Reading a nanobody interface against a glutamine amidotransferase domain, one design at a time

The target offered a chemical problem with two halves. One was a run of strands showing greasy side chains and exposed backbone, which reward close-fitting hydrophobic groups and well-placed hydrogen bonds. The other was a nearby set of basic side chains, which reward negative charge. A binder had to serve both at once.

The target was a glutamine amidotransferase type-2 domain-containing protein from Pseudomonadota, and the binder was a nanobody. The structures were all computer predictions, and each verdict on binding was judged from those modelled interfaces; nothing was measured in a laboratory.

Target sequence: MCGIIGIVSSDQVNHQIYDGLTVLQHRGQHSAGIATCQDQRLFQKKSIGLVRDIFSSEDMQSLIGNIGIGHVRYPTAGSSGLSEAQPFM

Starting binder sequence: QVQLVESGGGLVQAGGSLRLSCAASGFTFSTAVIAWYRQAPGKEREWVAAISSDGDNARYADSVKGRFTISRDNAKNTVYLQMNSLKPEDTAVYYCNVLYLDDDDNFRYYWGQGTQVTVSA

Co-folded model of the target and the binder:
């Protein structure tokens, strides 16, 4: 079970996604992720935890782009730990 | 298996219109963000338009604002690009591109094969 949002904007989407995930996150949904795209490059972070605990100010500066997607859900085995976005080619 | 299949390209006179379609399968379409890009001969691929997962927000490159409209039909897993008032500089291969979350919580960024649009003077 998860909440998912996909946002486009004339400005950076990172804070809009963060704010949307904060609203979507239910009790027990302690897994969250954000991915953004700028210049055909994907930036991402996902982890176990609350949205406010996962995404630091430094993370938000790295999640650049005008297109992005975010999600919250119950944690699953093996879904933790990715801290640096890479284009998936 | 993920697929994005563009269609609707062709040859058209300047001032004309075309409607491109991108049919998607193999992922949850309704939560994905979809974009159109284009690549003209000898140029880098450039972003054209993008649409939010719910379809309520769309953004356009300055060069196409007021002429192109992106839309989506989540029931048909399809995104459209209505191109009006076409100009020779719109000649390019048009690609749809998707950002989505797969069943294993991996973010994916996937390209279609492209459809040719040629606008004659």
């Amino acid at each position: 079970m998860c909440g998912i949002i996909g946002i486009v904007s004339s400005d950076q989407v990172n804070h809009q996604i963060y704010d949307g995930l904060t609203v979507l996150q239910h009790r027990g949904q302690h897994s969250a992720g954000i991915a953004t795209c700028q210049d055909q490059r994907l930036f991402q972070k996902k982890s176990i935890g609350l949205v406010r605990d996962i995404f630091s100010s430094e993370d938000m500066q790295s999640l650049i782009g005008n297109i992005g997607i975010g999600h919250v859900r119950y944690p699953t085995a093996g879904s933790s730990g990715l801290s640096e976005a890479q284009p998936f080619m | 298996q993920v697929q994005l299949v563009e269609s609707g390209g062709g040859l058209v006179q300047a001032g004309g219109s075309l409607r491109l379609s991108c049919a998607a399968s193999g992922f949850t379409f309704s939560t994905a963000v979809i974009a159109w890009y284009r690549q003209a001969p000898g140029k880098e691929r450039e972003w054209v338009a993008a649409i939010s997962s719910d379809g309520d927000n769309a953004r356009y490159a300055d060069s196409v604002k007021g002429r192109f409209t992106i839309s989506r039909d989540n029931a048909k897993n399809t995104v459209y690009l209505q191109m009006n008032s076409l100009k020779p500089e719109d000649t390019a291969v048009y690609y749809c591109n998707v950002l989505y979350l797969d069943d294993d919580d991996n973010f994916r960024y996937y390209w279609g094969q492209g459809t040719q649009v040629t606008v004659s003077a």

Residues are numbered straight along each chain, not by an antibody scheme. In the starting model, the binder's CDR2 lay along target G6, V8 and S9, while its long CDR3 crossed L42, I69 and H71 and reached K46 and R73. Each design below was made from the parent sequence, meaning the best one so far.

1. The first design was S52F+N106Y. In the parent sequence, S52 in CDR2 only brushed target G6, I7 and V8, while N106 in CDR3 hydrogen-bonded to target K46. The S52F+N106Y variant, set against the parent sequence, was predicted to be an equivalent binder of the target, so neither edit was kept. F52 now rested on G6, but Y106 merely grazed K46. Elsewhere, binder T31 lost I4 and Y37 exchanged Q40 for I67. My inference is that new hydrophobic contact offset the lost polar one.

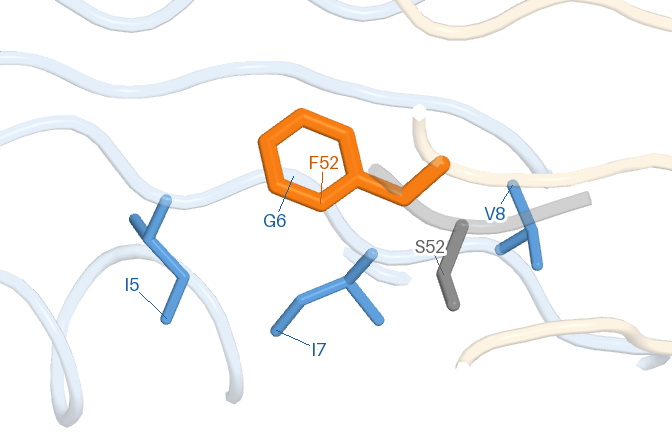
Close-up of S52F near target I5, G6, I7 and V8, with the old side chain gray, the new one orange and the target's residues blue. Only one of the repeated predictions is pictured each time, with dashes for its possible hydrogen bonds; some don't hold up in repeat predictions, and the text doesn't count them.

2. Next came N57F+L101Q. N57 in CDR2 made slight contact with target V8, and L101 in CDR3 sat against I4 and H71. I'd call N57F+L101Q a clear loser for predicted binding, far below the parent sequence, which stayed in place. The model gave no reliable placement for the binder, so there were no new contacts to read. Glutamine's polarity probably suited the greasy I4 side poorly, though N57F may have done some or all of the damage.

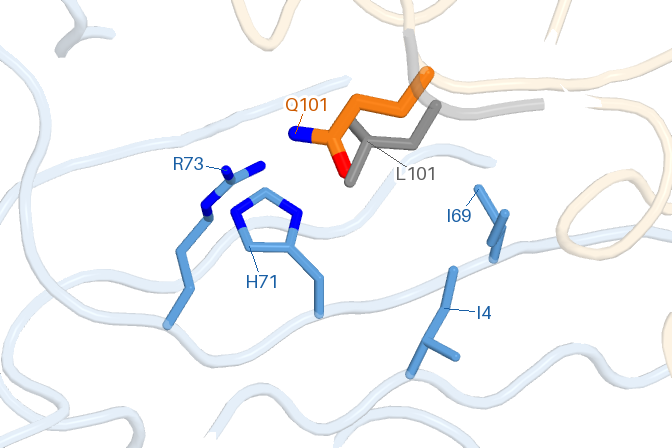
Close-up of L101Q, with target I4, I69, H71 and R73 drawn.

3. This design paired A50K with S52R, both in CDR2. A50 packed against target V8 and I67; S52 lightly touched G6, I7 and V8. Benchmarked against the parent sequence, the A50K+S52R variant ranked far lower for predicted binding, and both edits were dropped. No dependable docked arrangement emerged. Two long, positively charged side chains were likely a poor match for a small, hydrophobic contact area, but the pair can't be split.

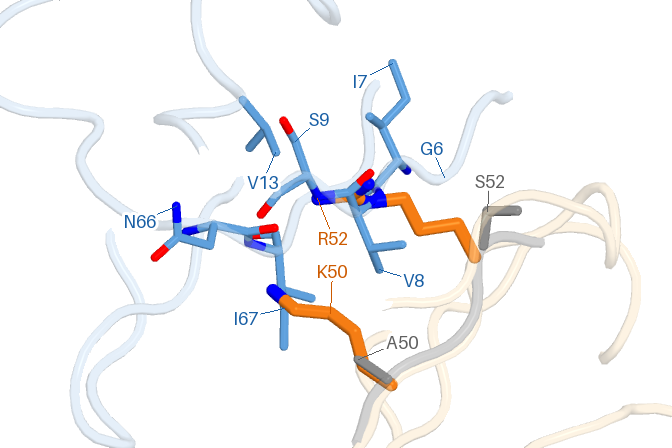
Close-up of S52R and A50K, the variant laid onto the earlier design's pose, with target G6, I7, V8, S9, V13, N66 and I67 drawn.

4. F107M+R108H changed neighbors in CDR3. F107 had the broadest contact of all, covering target G33, I34, A35, Q44, I69 and H71, while R108 lay against F88. F107M+R108H was likely, relative to the parent sequence, detrimental to binding the target, by a plain margin, so the parent sequence was retained. The prediction couldn't settle on an interface. Losing the aromatic ring at 107 may have cost contact, but the arginine changed too.

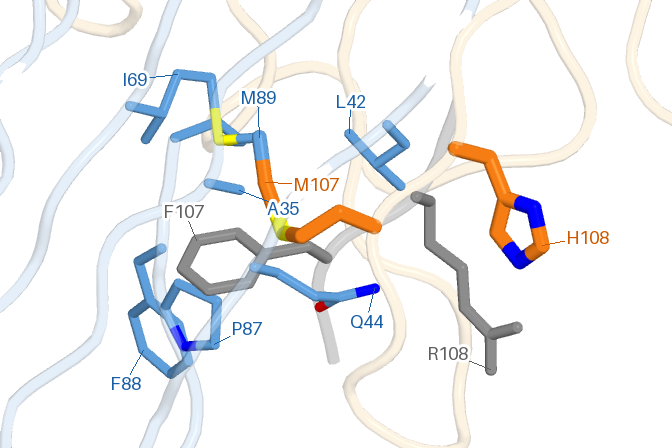
Close-up of F107M and R108H, with target A35, L42, Q44, I69, P87, F88 and M89 drawn.

5. L99V+F107N returned to the middle of CDR3. L99 packed on target L42, G68 and I69, and F107 held the wide patch just described. On the matter of L99V+F107N, predicted binding suffered badly, and the parent sequence didn't change. Again the binder couldn't be placed with confidence. The likely reason is that both edits shrank hydrophobic side chains over a greasy surface, with asparagine adding polarity; their separate costs are unknown.

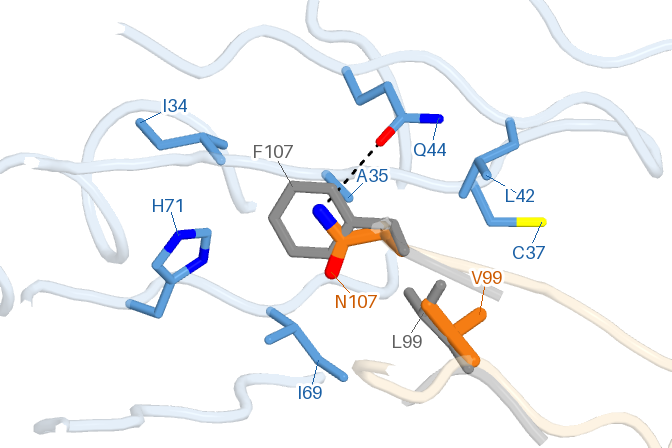
Close-up of F107N and L99V, with target I34, A35, C37, L42, Q44, I69 and H71 drawn.

6. R59S+L99I joined a CDR2 edit to a CDR3 one. R59 ran along target V8, S9 and S10, and L99 covered L42, G68 and I69. The R59S+L99I variant, set against the parent sequence, was a predicted equal as a binder of the target, and it wasn't carried forward. S59 kept V8 and S9 and hydrogen-bonded through its side chain to the backbone of S9 and S10. I99 kept L42 and I69 but lost G68. Isoleucine matches leucine in size and greasiness, which probably helped it pass.

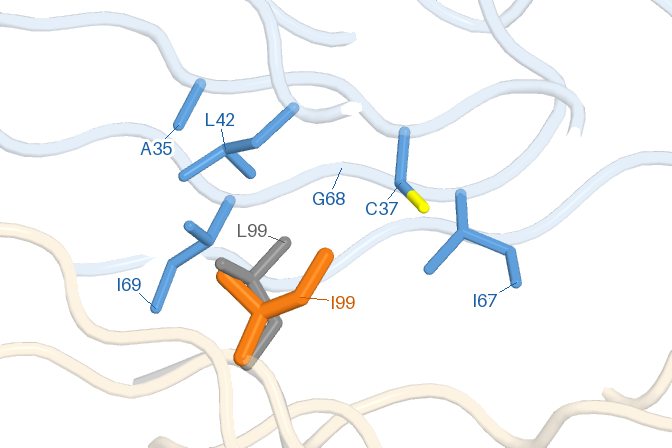
Close-up of L99I, with target A35, C37, L42, I67, G68 and I69 drawn.

7. Y100E+N106Q followed, both in CDR3. Y100 just reached target I69, and N106 hydrogen-bonded to K46. I'd call Y100E+N106Q a heavy loser for predicted binding, and the parent sequence stood. No believable interface was modelled. Glutamate's charge near a hydrophobic isoleucine is one plausible cause; the extra length of glutamine at 106 is another, and this design can't choose between them.

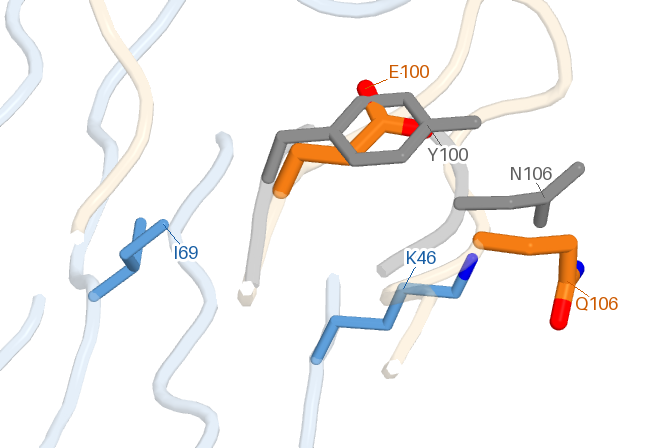
Close-up of N106Q and Y100E, with target K46 and I69 drawn.

8. D103L+F107W came next. D103, in CDR3, had no steady contact with the target, whereas F107 filled its patch around A35, I69 and H71. Benchmarked against the parent sequence, the D103L+F107W variant ranked far lower for predicted binding, and neither edit survived. The binder's position couldn't be assigned securely. Tryptophan is aromatic like phenylalanine but larger, so it may have been too bulky here, although D103L also removed a negative charge.

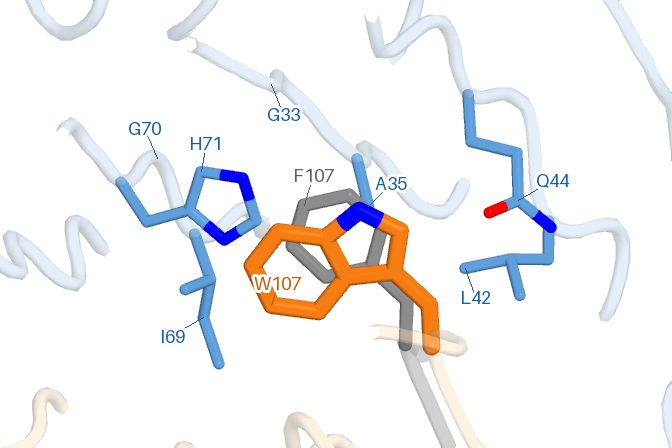
Close-up of F107W, with target G33, A35, L42, Q44, I69, G70 and H71 drawn.

9. R59D+F107T tested both loops again. R59 packed on target V8, S9 and S10, and F107 on its six-residue patch. R59D+F107T was likely, relative to the parent sequence, neutral for binding the target, so the parent sequence remained. D59 kept S9 and S10 and hydrogen-bonded to the backbone of S10. T107 touched only A35 and L42, but its backbone hydrogen-bonded to Q44, and the backbone of D104 did the same to K46. Those polar contacts perhaps made up for the lost hydrophobic ones.

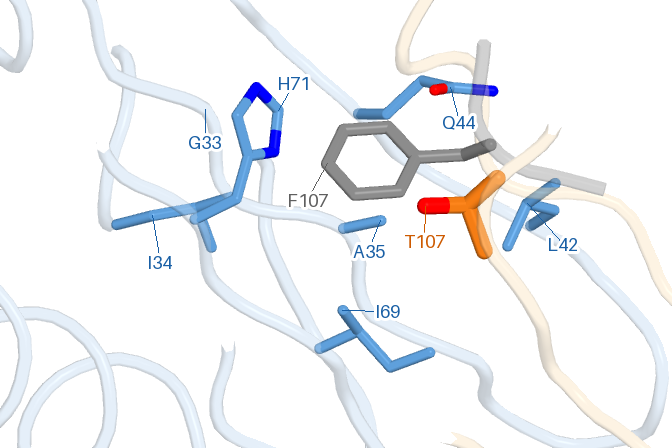
Close-up of F107T, with target G33, I34, A35, L42, Q44, I69 and H71 drawn.

10. L99V+R108K made two seemingly conservative edits in CDR3. L99 sat on target L42, G68 and I69, and R108 on F88. On the matter of L99V+R108K, predicted binding suffered severely, and the parent sequence was kept. No trustworthy pose came out. Valine is smaller than leucine and may have left the greasy patch underfilled, but the lysine swap, which preserved charge, can't be cleared either.

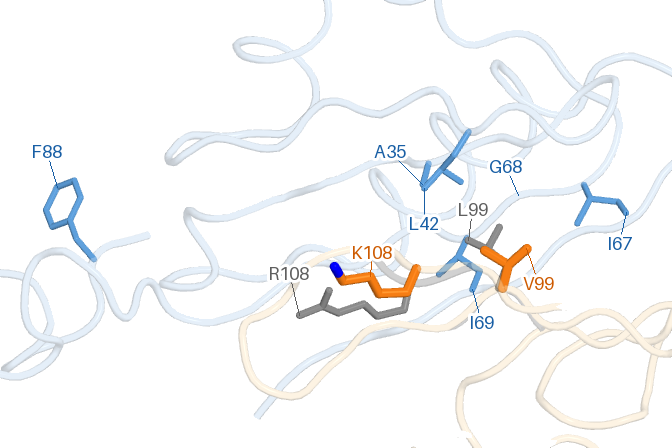
Close-up of L99V and R108K, with target A35, L42, I67, G68, I69 and F88 drawn.

11. S52N+R59N put two asparagines into CDR2. S52 made faint contact with target G6, I7 and V8; R59 packed on V8, S9 and S10. The S52N+R59N variant, set against the parent sequence, was expected to be an equivalent binder of the target, and was left behind. N52 still only skimmed G6 and V8. N59 packed on S9 and hydrogen-bonded to the backbone of S10, while S53 lost its side-chain hydrogen bond to the backbone of G6. One polar contact probably paid for another.

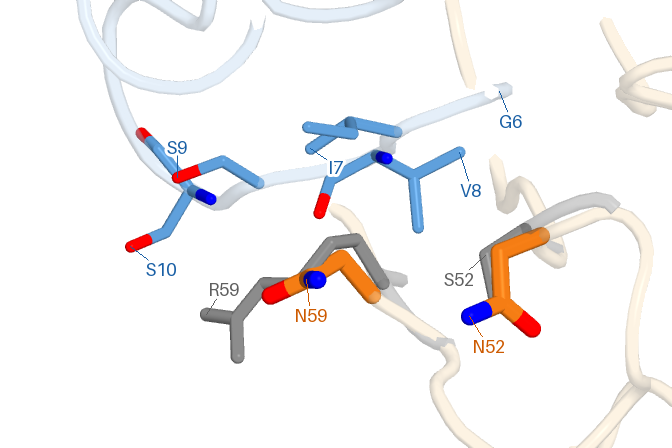
Close-up of R59N and S52N, with target G6, I7, V8, S9 and S10 drawn.

12. D105A+Y109T trimmed two CDR3 side chains. D105 formed a salt bridge with target R73, packed on R73 and H71, and hydrogen-bonded through its backbone to K46. Y109 packed on C37 and Q40. I'd call D105A+Y109T a winner for predicted binding, and both edits entered the parent sequence. A105 kept the backbone hydrogen bond to K46 and some packing on R73, while T109 moved onto L42. The contacts don't explain the gain, since a salt bridge vanished.

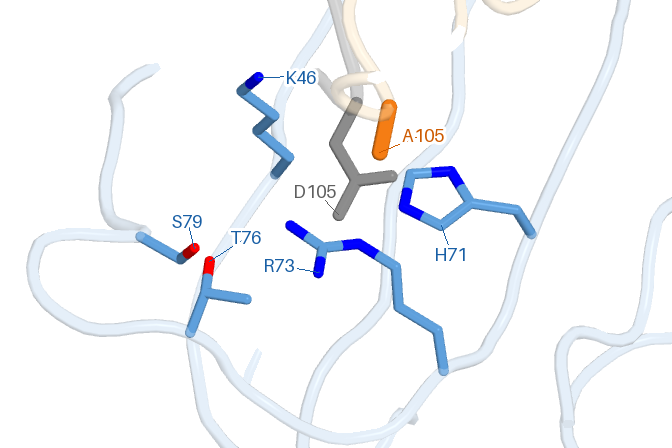
Close-up of D105A, with target K46, H71, R73, T76 and S79 drawn.

13. S52G+L101I was built on that new parent sequence. S52 grazed target G6 and V8, and L101 packed on I4 and H71. Benchmarked against the parent sequence, the S52G+L101I variant ranked higher for predicted binding, so both edits were carried forward. G52 touched the same two residues as before. I101 held I4 and H71 and added I69, and N57 gained packing on V8 and a hydrogen bond to its backbone. Keeping a hydrophobic side chain at 101 probably suited this greasy area, though the edits' shares are unknown.

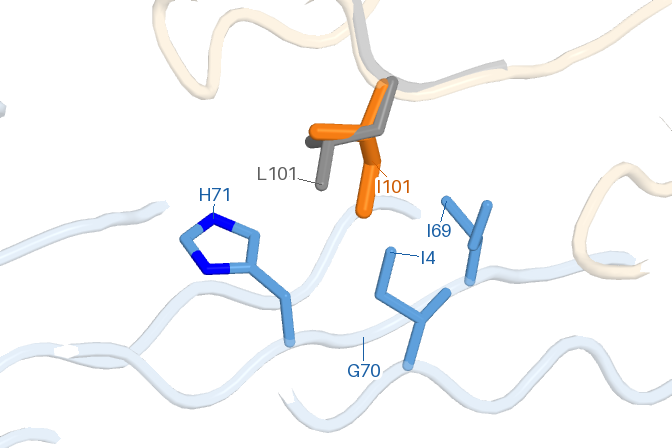
Close-up of L101I, with target I4, I69, G70 and H71 drawn.

14. G52R+L99T altered the updated parent sequence. G52 barely contacted target G6 and V8, while L99 still covered L42, G68 and I69. G52R+L99T was likely, relative to the parent sequence, strongly detrimental to binding the target, and neither edit was adopted. The predicted interface was too uncertain to interpret. Threonine is smaller and more polar than leucine, a probable handicap on that patch, but the bulky, charged arginine could equally be responsible.

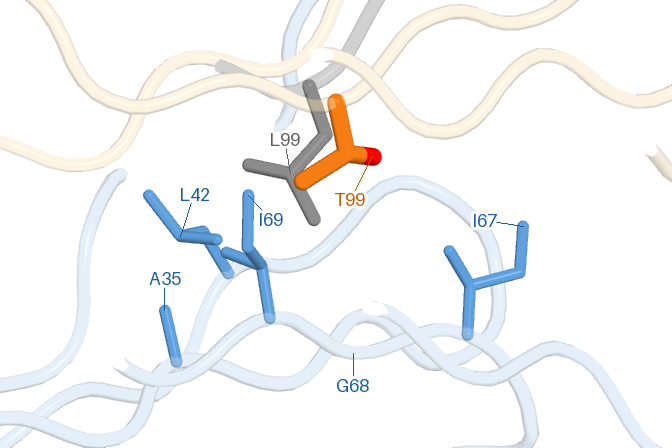
Close-up of L99T, with target A35, L42, I67, G68 and I69 drawn.

15. G52T+R59F stayed within CDR2. G52 had its faint contact with target G6 and V8. R59 packed on V8, S9, S10 and N66 and hydrogen-bonded to the backbone of S9. On the matter of G52T+R59F, predicted binding suffered greatly, and the parent sequence held. T52 now packed on V8, and F59 kept only V8 and S9. S53 lost both its hydrogen bonds with G6, and Y37 lost Q40. Phenylalanine's side chain can't hydrogen-bond, which likely contributed.

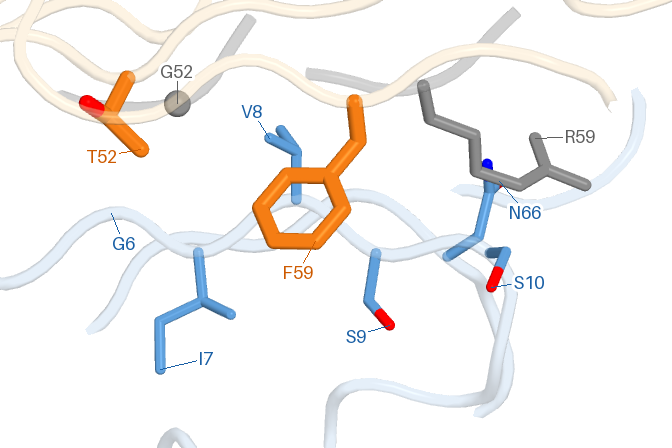
Close-up of R59F and G52T, with target G6, I7, V8, S9, S10 and N66 drawn.

16. S53T+N106D made two small changes. S53 in CDR2 packed on target G6 and hydrogen-bonded to its backbone through both side chain and backbone; N106 hydrogen-bonded to K46. The S53T+N106D variant, set against the parent sequence, was a stronger predicted binder of the target, and both edits were taken up. T53 preserved every G6 contact, and D106 formed a salt bridge with K46. Opposite charges at 106 and K46 are the likeliest reason, though S53T wasn't tested alone.

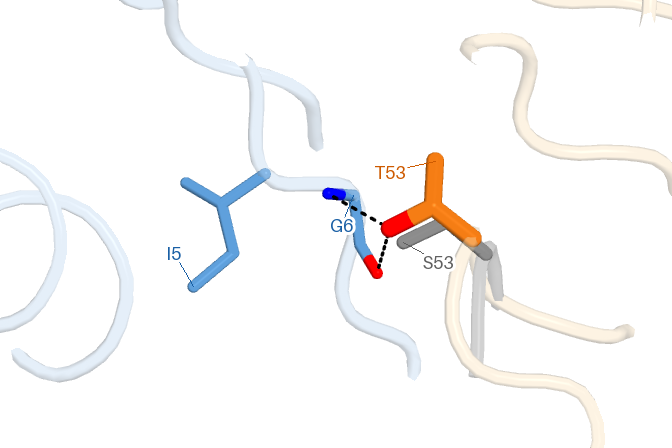
Close-up of S53T, with target I5 and G6 drawn.

17. I51F+D104P worked from this latest parent sequence. I51 in CDR2 just touched target V8, and D104 in CDR3 just touched K46. I'd call I51F+D104P a loser for predicted binding, by a plain margin, and the parent sequence was unchanged. F51 still only touched V8, while the backbone of P104 gained a hydrogen bond to R73. The listed contacts don't account for the drop.

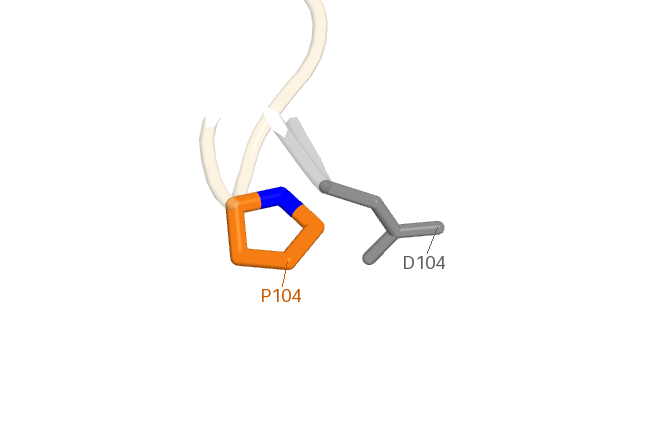
Close-up of D104P, where no target residue is close enough to be drawn.

That closed the series. The best design was the product of design 16, carrying S52G, S53T, L101I, D105A, N106D and Y109T, and it was predicted to bind far better than the starting sequence.

Final binder sequence: QVQLVESGGGLVQAGGSLRLSCAASGFTFSTAVIAWYRQAPGKEREWVAAIGTDGDNARYADSVKGRFTISRDNAKNTVYLQMNSLKPEDTAVYYCNVLYIDDDADFRTYWGQGTQVTVSA

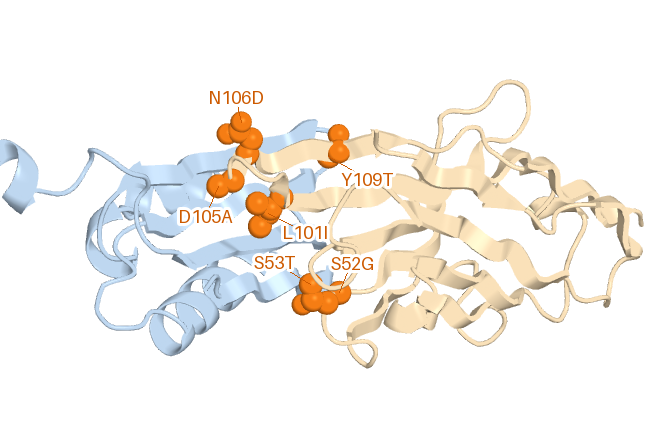
The whole final complex, target pale blue and binder pale orange, with the side chains that differ from the start shown as orange spheres.

So what did this target want from a binder, as far as the predictions go? They favored a hydrophobic core in CDR3. At 99, leucine served and isoleucine was tolerated, while both valine designs and the threonine design fell far behind, always with a partner edit. At 101, isoleucine appeared in a winning pair and glutamine in a losing one. Phenylalanine at 107 covered the widest patch, around A35 and I69, yet threonine there held level alongside R59D, so it was useful rather than proven essential.

In CDR2, the predictions favored a small residue at 50, against V8 and I67, and serine or threonine at 53, which hydrogen-bonded with G6. Position 52 accepted glycine, serine, asparagine and even phenylalanine, but both arginine designs there failed. Position 59 took several polar side chains; its phenylalanine design did poorly.

Near K46, aspartate at 106 looked like the best choice, while the acid at 105 proved dispensable when Y109T came with it. The things to avoid were positive charge around 50 and 52, and polar or undersized replacements at 99. Since every design changed two residues, these remain leanings, and testing the edits singly would be the natural next step.